Mutating an antibody Fv against FeoA: heavy and light chain positions at the interface

The target is subunit A of the ferrous iron transporter FeoAB from Gammaproteobacteria, a small protein tied to bacterial iron uptake. The binder is an antibody Fv, a heavy and a light variable domain. Everything said here about structure and binding is computed from structural models; none of it is measured.

Target sequence: MTSQPLNSIPVGHKVRLNAIQGGRQLTRRLLALGISLGSEFEVINHRDHGVVVAREQNRVALGSGIASKLSVELLD

Starting design, heavy and light: VH: EVQLQQSGVELVRAGSSVKMSCKASGYTITGHSTNWVKQRPGQGLEWIGYNYAKYDVITYNEKFKGKTTLTVDKSSNTAYMQLRSLTSEDSAVYFCARLIYTYTDNSKDYWGQGTTLTVSS VL: DIQMTQIPSSLSASLGDRVSISCRASQDILGELNWYQQKPDGTIKLLIYFSDDLYSGVPSRFSGSGSGTDYSLTISNLEQEDIATYFCQQDFSSPATFGGGTKLEIK

Co-folded model of the target and the binder:
Amino acid sequence: MTSQPLNSIPVGHKVRLNAIQGGRQLTRRLLALGISLGSEFEVINHRDHGVVVAREQNRVALGSGIASKLSVELLD
Amino acid sequence: EVQLQQSGVELVRAGSSVKMSCKASGYTITGHSTNWVKQRPGQGLEWIGYNYAKYDVITYNEKFKGKTTLTVDKSSNTAYMQLRSLTSEDSAVYFCARLIYTYTDNSKDYWGQGTTLTVSS
Amino acid sequence: DIQMTQIPSSLSASLGDRVSISCRASQDILGELNWYQQKPDGTIKLLIYFSDDLYSGVPSRFSGSGSGTDYSLTISNLEQEDIATYFCQQDFSSPATFGGGTKLEIK
């Protein structure tokens, strides 16, 4: 499976996070939001230049900069 | 050696369009994002957008959406930026760049030499 | 858009000095901040990425620090080749934005 930026994933697809393409501070914040390597989530919406994802019962809005820095693989 | 070679000086009339090139050597341009940056004399730098052709991702700064079109030609390993409806506000140096945003991409940052655009009335 | 405020706009110092350049973001950017050098001939090069990581081939007299909204670039033991304009840049949120620049001159 090829990894691609989260902001390139169409709405309705499930993905797994393979890499965080940012620094330590960003990675630490994502972990605090429950997002780490191997996390699985579904792309719910694209708005402005960001992405809204759903994981279990939670929704997380990610800005476009962050979304482009998350390398994911399609699960479906 | 990695290089981004940009097209030469452009002198164009207001109201027309221009298409600038950015040829990559030493790497495959479609495998990385190509960013474009504007610098007016005495001004700071403005990010225009990027094209990541492998993933069919093109992202524009809203300021430049409608003014610019970013494309990549895989066969010539060249990225292009077209500016339309030119005015004097478009006179600037334009850079193309492969910007660093990850450790795993060998942490590589490359900039072209810039293309000077002058728009005449 | 995230506004980047860079201070000072110009700076004059002597060879061997230590100087610092400040960059403030209008919101938390989680350390997603780069420092660029533009030489007088227009050439642009990356110095620091992710606020404090030194780019390959850049002398260790350059260092970066900061978190949240406040970041700095420090140049120790200034050399003649350091004459340039320095820009900070965030890529935390689109559009990526740059500071206004700091022109460094050596007395």
């Amino acid at each position: 499976m090829t990894s691609q930026p989260l902001n390139s994933i169409p709405v309705g697809h499930k993905v797994r996070l393979n890499a965080i393409q940012g620094g330590r501070q960003l990675t630490r914040r994502l972990l605090a939001l429950g997002i780490s390597l191997g996390s699985e989530f579904e792309v719910i919406n694209h708005r402005d230049h960001g992405v809204v994802v759903a994981r279990e019962q939670n929704r997380v809005a990610l800005g476009s900069g962050i979304a482009s820095k998350l390398s994911v693989e399609l699960l479906d | 050696e990695v290089q981004l070679q940009q097209s030469g000086v452009e002198l164009v009339r207001a109201g027309s369009s221009v298409k600038m090139s950015c040829k990559a050597s030493g790497y495959t341009i479609t495998g990385h994002s190509t960013n474009w940056v504007k610098q007016r004399p005495g001004q700071g730098l403005e990010w225009i957008g990027y094209n990541y052709a492998k993933y069919d991702v093109i992202t524009y700064n809203e300021k430049f959406k409608g003014k610019t079109t970013l494309t990549v030609d895989k066969s010539s390993n060249t990225a292009y930026m077209q500016l339309r409806s030119l005015t004097s506000e478009d006179s600037a140096v334009y850079f193309c760049a492969r910007l660093i945003y990850t450790y795993t991409d060998n942490s590589k940052d490359y900039w072209g030499q810039g293309t000077t655009l002058t728009v005449s009335s | 858009d995230i506004q980047m405020t860079q201070i000072p706009s110009s700076l004059s110092a002597s060879l061997g000095d230590r100087v610092s350049i400040s960059c403030r973001a209008s919101q938390d950017i989680l350390g997603e901040l780069n420092w660029y050098q533009q030489k007088p001939d227009g050439t642009i090069k990356l110095l620091i990425y992710f606020s404090d990581d030194l780019y390959s081939g850049v002398p260790s007299r350059f260092s970066g620090s900061g978190s949240g909204t406040d970041y700095s670039l420090t140049i120790s033991n200034l050399e003649q080749e350091d004459i340039a304009t320095y820009f900070c840049q965030q890529d935390f949120s689109s559009p990526a934005t740059f500071g206004g620049g700091t022109k460094l001159e050596i007395k």

Residues are numbered sequentially along each chain, not by an antibody scheme. The starting design sits across the target's N-terminal loop (Thr2 to Pro5), the stretch from Gln21 to Arg29, and the helix around Ser64 to Lys69. The heavy chain covers the N-terminal loop: heavy Tyr55 lies on target Ser3, Gln4 and Pro5, heavy Tyr50 hydrogen-bonds target Asn7, and heavy Val57 rests on target Ser8. Heavy Tyr101 and Thr102 meet target Gln21. The light chain brings acids to a basic surface: Asp28 pairs with target Arg29, Asp52 and Asp53 with target Arg24, and Glu32 and Asp91 with target Lys69. Between them, light Leu30 packs on target Leu26, light Phe50 on target Gly22 and Gly23, and light Phe92 on target Ile66. This design is the first template.

The first mutant combines heavy Y55K, heavy Y103F and light D53S. In the template, heavy Tyr55 packs on the N-terminal loop and its side chain bonds the backbone of target Ser3, heavy Tyr103 only grazes target Gly22, Gly23 and Arg24, and light Asp53 pairs with target Arg24. The calculation strongly disfavors the triple mutant, and the template stays. The model gives no dependable placement, so new contacts can't be read. One plausible factor is that lysine gives up the aromatic ring lying against target Pro5, but the three mutations can't be separated.

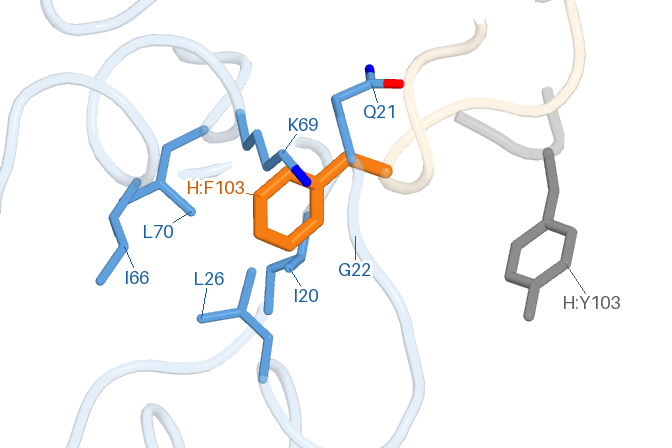
Heavy Y103F laid onto the earlier design's pose, with the old side chain gray, the new one orange and target residues including Gln21, Gly22 and Lys69 blue. Throughout, dashed lines are the polar contacts of just the one model drawn; the discussion ignores those that don't recur across predictions.

The next mutant carries heavy Y50Q and light E32D. Heavy Tyr50 hydrogen-bonds target Asn7; light Glu32 bonds the backbone of target Gly23, packs on target Leu26 and pairs with target Lys69. Predicted binding is weaker, and the template is kept. Light Asp32 holds only the Lys69 salt bridge, heavy Gln50 finds no lasting partner, and the pose shifts, costing heavy Tyr55 much of its grip on the N-terminal loop. Aspartate is shorter than glutamate, which may explain its lost contacts.

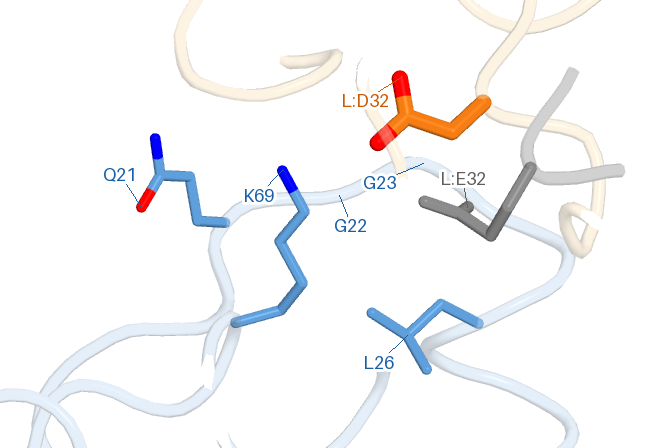
Light E32D beside target Gln21, Gly22, Gly23, Leu26 and Lys69.

Light L30Q is a single mutation. Light Leu30 packs on target Leu26 and Arg29 and shares a backbone-to-backbone hydrogen bond with Leu26. The mutant is predicted to impair binding severely, so the template doesn't change. Its placement is too uncertain to list contacts. Glutamine is polar, probably a poor swap for a greasy side chain resting on a leucine.

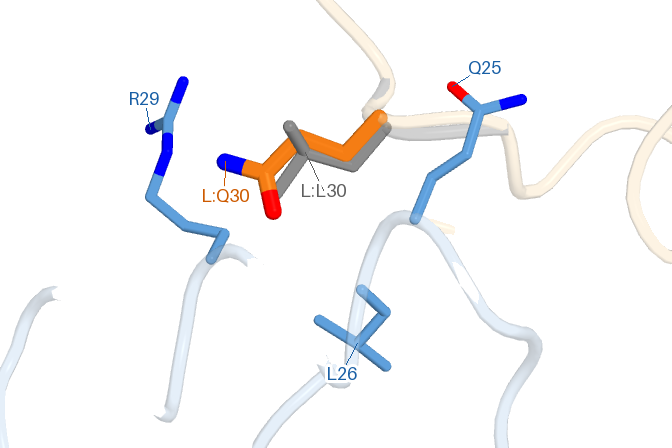
Light L30Q laid onto the earlier design's pose, near target Gln25, Leu26 and Arg29.

Light F92Y and S93K come together. Light Phe92 packs on target Ile66, while light Ser93 makes only slight contact with target Ser64 and Gly65. This pair falls far below the template in silico and is dropped. No trustworthy interface emerges from the model. The added lysine may be unwelcome on a target face that already carries Arg24, Arg29 and Lys69, though the tyrosine could also contribute.

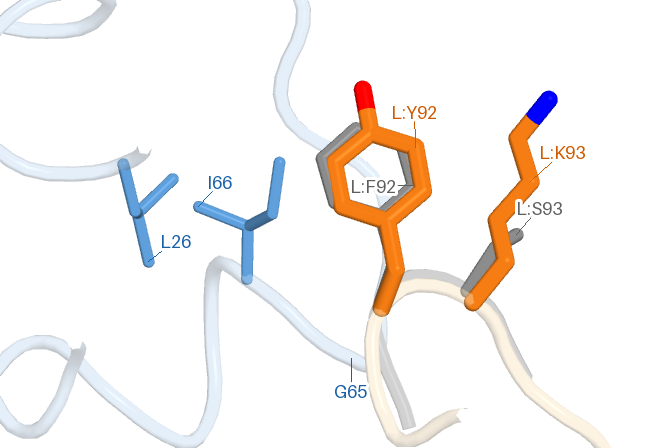
Light F92Y and S93K beside target Leu26, Gly65 and Ile66.

Heavy T104S trims one methyl group from a residue with no steady target contact. Computed binding is essentially unchanged, and the template stays. Serine has no steady contact either. The modelled salt bridge between light Asp53 and target Arg24 disappears, yet the prediction hardly moves; the contacts don't explain why.

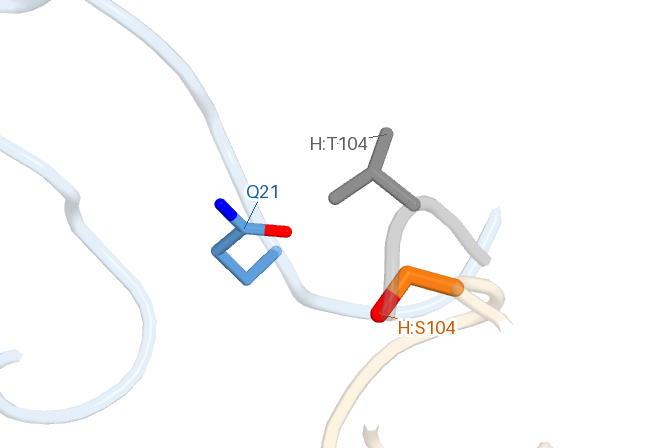
Heavy T104S, with target Gln21 drawn.

Another triple mutant has heavy V57E, light D91S and light F92Q. Heavy Val57 packs on target Ser8, light Asp91 pairs with target Lys69, and light Phe92 packs on target Ile66. Computed binding goes down sharply, leaving the template in place. The pose can't be relied on. Losing a negative charge opposite Lys69 and an aromatic ring over Ile66 is a reasonable suspicion, but the shares of blame are unknown.

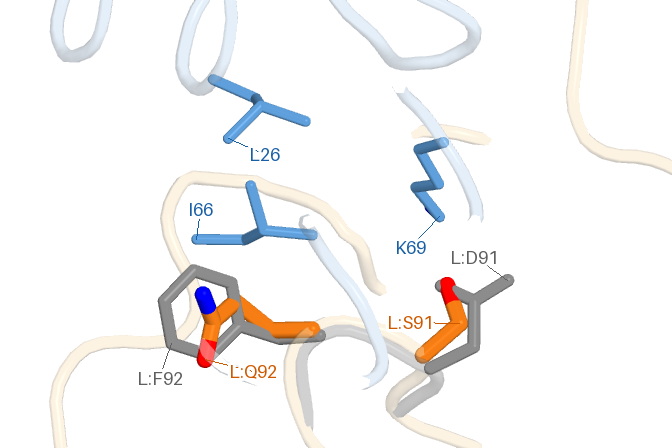
Light F92Q and D91S laid onto the earlier design's pose, near target Leu26, Ile66 and Lys69.

Heavy Y103W is paired with light E32R. Heavy Tyr103 sits loosely near target Gly22, Gly23 and Arg24, and light Glu32 has the three-part role described above. The mutant badly underperforms the template in silico and isn't carried forward. Its contacts remain unresolved. The likeliest problem is charge: arginine puts a positive group where an acid faced target Lys69.

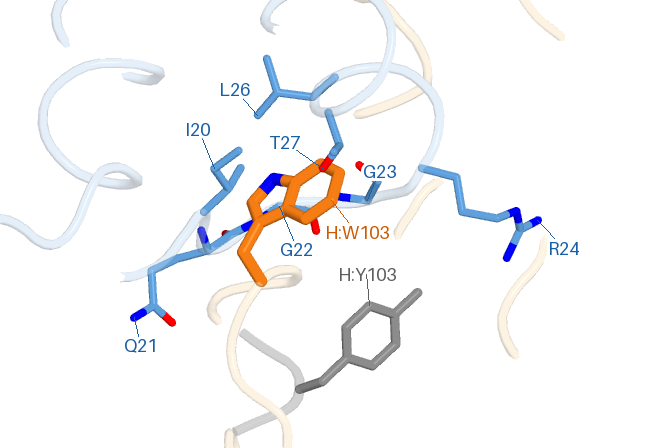
Heavy Y103W laid onto the earlier design's pose, near target residues including Gln21, Gly23, Arg24 and Leu26.

Light L30P returns to the position that packs on target Leu26 and Arg29 and bonds the Leu26 backbone. Again the calculation disfavors the mutation by a wide margin, and the template holds. The model can't settle on a binding mode. Proline is smaller and stiffer than leucine, so both the packing and the loop's shape may suffer.

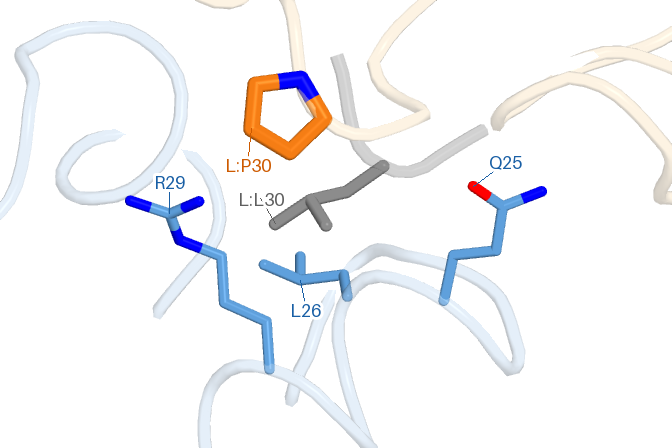
Light L30P beside target Gln25, Leu26 and Arg29.

Heavy V57W and light G31T are tried together. Heavy Val57 packs on target Ser8, and light Gly31 lies lightly against target Gln25. Predicted binding is much weaker, and the template remains. No contacts can be assigned with confidence. Both replacements are bulkier than the originals, so crowding is a fair guess at either site.

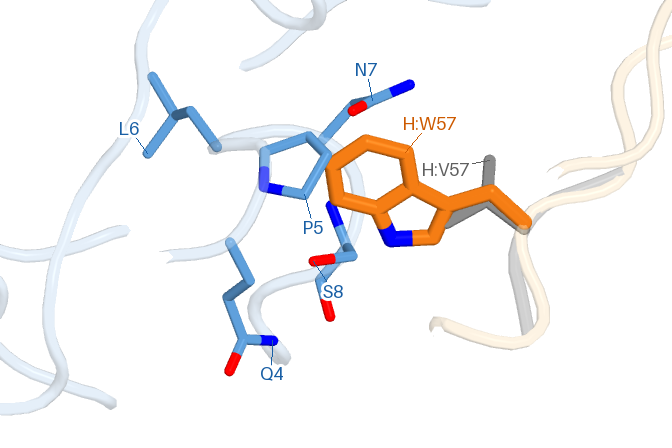
Heavy V57W laid onto the earlier design's pose, near target Gln4, Pro5, Leu6, Asn7 and Ser8.

Heavy Y101W joins light S94Y. Heavy Tyr101 packs on target Gln21, and light Ser94 just brushes target His49, Ser64 and Gly65. Together they are predicted to improve binding by a large margin, and this double mutant becomes the template. Heavy Trp101 now packs on target Gln4, Pro5 and Ser71, and its side chain bonds the backbone of target Ser68. Light Tyr94 packs on target Ser64, Gly65 and Ser68, with a backbone hydrogen bond to Ser64 and a side-chain one to Ser68. Larger aromatic surfaces that can still hydrogen-bond probably help, but the two contributions aren't separated.

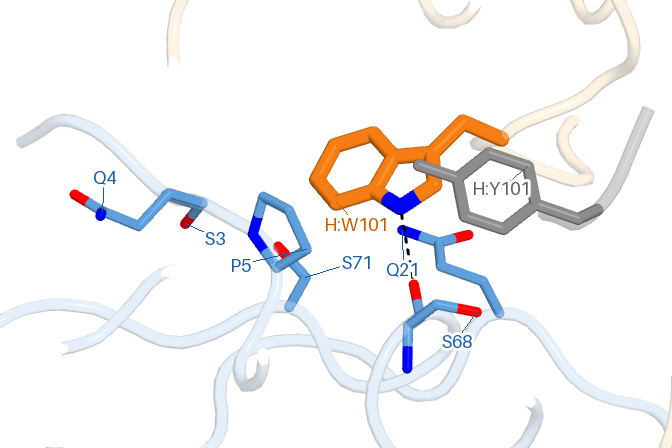
Heavy Y101W with the old binder laid onto the new pose, near target Ser3, Gln4, Pro5, Gln21, Ser68 and Ser71.

On the new template, heavy Y103F is combined with light G31S. Heavy Tyr103 now touches target Gln21 and Lys69 only faintly, while the backbone of light Gly31 bonds target Gln25. The mutant is strongly disfavored by the calculation, so the template is unchanged. With no reliable pose, its contacts are unknown. Phenylalanine lacks tyrosine's hydroxyl and serine adds a side chain to a glycine site; either could matter.

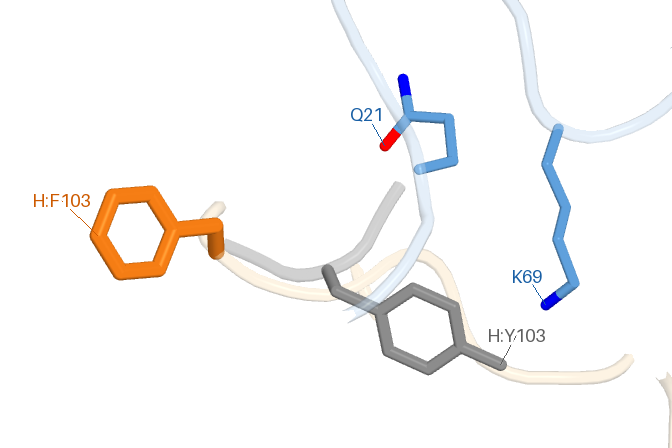
Heavy Y103F laid onto the earlier design's pose, near target Gln21 and Lys69.

Heavy T102G removes the side chain that packs on target Gln21. The mutant outperforms the template in silico by a clear margin and replaces it. Heavy Gly102 forms a backbone-to-backbone hydrogen bond with Gln21, and light Ser51 gains a hydrogen bond to target Gln25. Heavy Trp101 gives up its packing on target Gln4, Pro5 and Ser71, so the gain isn't free. Glycine's flexibility may let the loop come closer to Gln21.

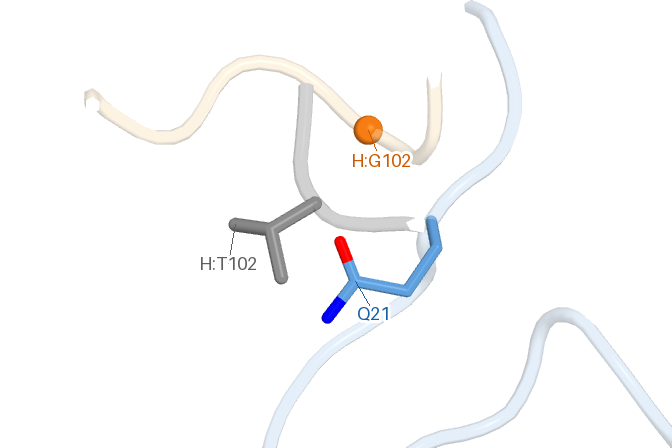
Heavy T102G beside target Gln21.

Heavy G102S and T104V follow. Heavy Gly102 has its backbone bond to target Gln21, and heavy Thr104 grazes the same residue. Predicted binding is weaker, and the glycine template stays. Neither new side chain keeps a steady contact, and heavy Trp101 loses its bond to the backbone of target Ser68. Serine is less flexible than glycine, which may cost the Gln21 bond, though the valine could share responsibility.

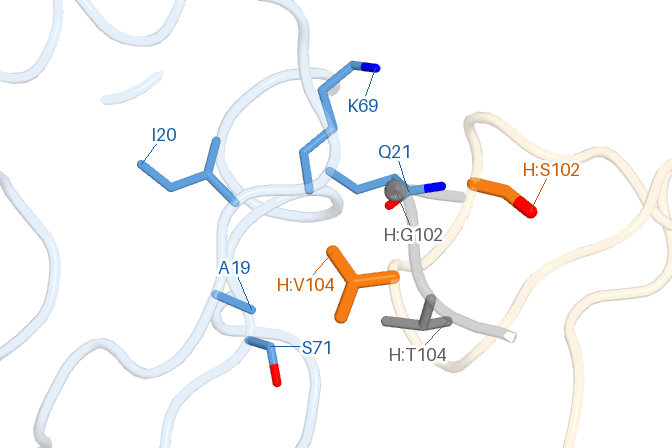
Heavy T104V and G102S with the old binder laid onto the new pose, near target Ala19, Ile20, Gln21, Lys69 and Ser71.

Heavy N106S changes a residue with no steady target contact. The calculation sees practically no difference, and the template is retained. Serine doesn't reach the target either, which fits the flat result.

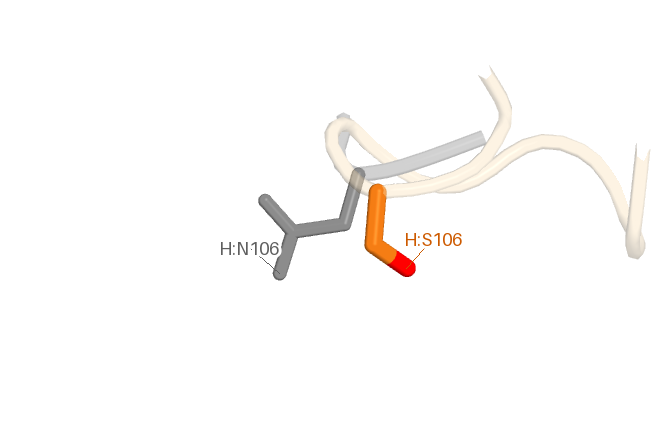
Heavy N106S, with no target residue close enough to be drawn.

Heavy N106S appears again, now with heavy S33Y and heavy Y55F. Heavy Ser33 and Asn106 have no steady contacts; heavy Tyr55 packs on target Gln4, Pro5 and Ser8 and bonds the backbone of Ser3. Computed binding goes up plainly, and the triple mutant becomes the template. Heavy Tyr33 packs on target Pro5 and Ser68 and its side chain bonds the Ser68 backbone. Heavy Phe55 loses the Ser3 bond but packs on target Thr2, Gln4 and Pro5. Heavy Trp101 shifts onto target Ser68 and Lys69, and light Tyr94 lets go of Ser68. Added aromatic surface around Pro5 is the likely benefit. N106S alone is neutral on the previous template, so S33Y and Y55F are the better candidates, but they aren't told apart.

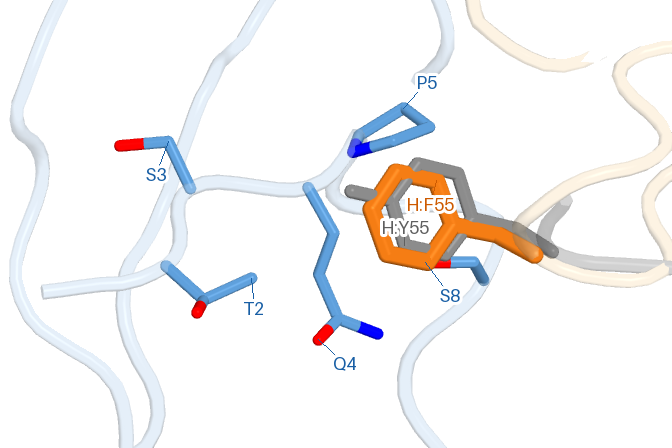
Heavy Y55F beside target Thr2, Ser3, Gln4, Pro5 and Ser8.

Heavy G102R and light S93H are made next. Heavy Gly102 bonds target Gln21 through its backbone, and light Ser93 sits lightly by target Ser64 and Gly65. The pair is predicted to impair binding, and the template stands. The backbone of heavy Arg102 still bonds Gln21, but heavy Trp101 leaves target Lys69 and heavy Tyr103 loses its packing on target Gly23 and its bond to Arg24. A bulky, positive arginine may disturb these neighbors on a basic surface; the histidine's part is unclear.

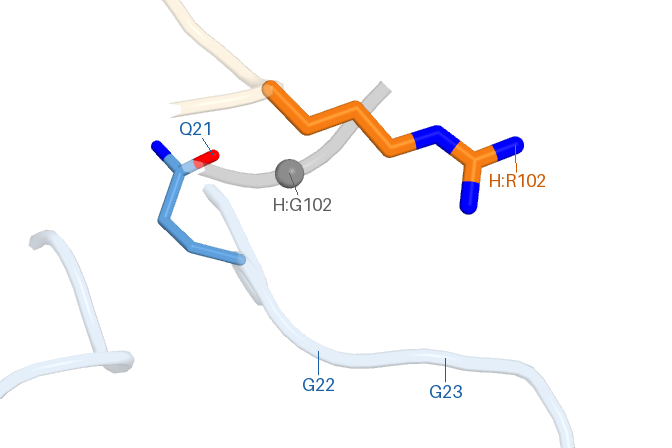
Heavy G102R beside target Gln21, Gly22 and Gly23.

Heavy F55H is paired with light S51Q. Heavy Phe55 packs on target Thr2, Gln4 and Pro5, and light Ser51 hydrogen-bonds target Gln25. The mutant underperforms the template in silico and is set aside. Heavy His55 keeps Gln4 and Pro5 but not Thr2, light Gln51 hardly reaches Gln25, and heavy Tyr33 and Tyr50 lose contacts with Pro5 and Asn7. Histidine is smaller and more polar than phenylalanine, so it probably covers this patch less well.

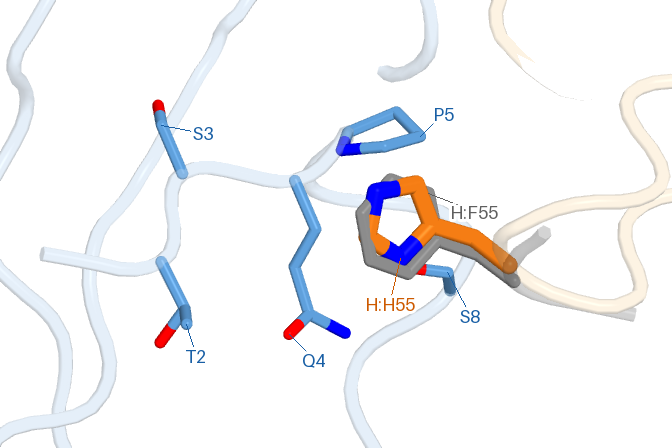
Heavy F55H beside target Thr2, Ser3, Gln4, Pro5 and Ser8.

The overall best is therefore the template carrying heavy S33Y, Y55F, Y101W, T102G and N106S with light S94Y. Its predicted binding is far stronger than that of the starting design.

Final design, heavy and light: VH: EVQLQQSGVELVRAGSSVKMSCKASGYTITGHYTNWVKQRPGQGLEWIGYNYAKFDVITYNEKFKGKTTLTVDKSSNTAYMQLRSLTSEDSAVYFCARLIWGYTDSSKDYWGQGTTLTVSS VL: DIQMTQIPSSLSASLGDRVSISCRASQDILGELNWYQQKPDGTIKLLIYFSDDLYSGVPSRFSGSGSGTDYSLTISNLEQEDIATYFCQQDFSYPATFGGGTKLEIK

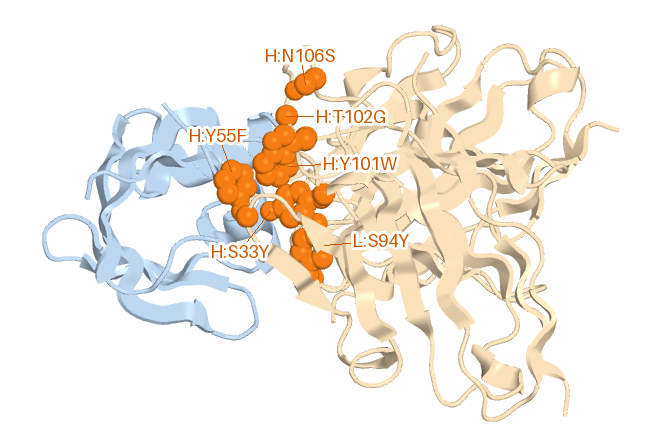
The whole final complex, target pale blue and binder pale orange, with the side chains that differ from the start as orange spheres.

So what does this target want from a binder? The predictions favor aromatic side chains over the N-terminal loop and the Ser68 helix: heavy Tyr33, Phe55 and Trp101, with light Tyr94 on Ser64 and Gly65. At heavy 55, lysine and histidine both appear in weaker mutants, and phenylalanine in a stronger one, always alongside other mutations. Heavy 102 favors glycine: it beats threonine on its own, while serine and arginine do worse in company.

On the light chain, Leu30 is the clearest position to leave alone, since glutamine and proline each fail there as single mutations. Acids suit the basic patch: Asp28 for target Arg29, Asp52 and Asp53 for Arg24, Glu32 and Asp91 for Lys69. The support varies, because Asp28 and Asp52 are never changed, the others change only in combinations, and the modelled Asp53 bridge can vanish without a predicted cost. Light Phe92 on Ile66 also looks worth keeping, with the same caution.

The predictions advise against adding positive charge near target Arg24, Arg29 and Lys69, and against replacing heavy Val57, heavy Tyr103 or light Gly31 without testing each change alone. Heavy 104 and 106 tolerate serine, so they look like poor places to seek gains in predicted affinity.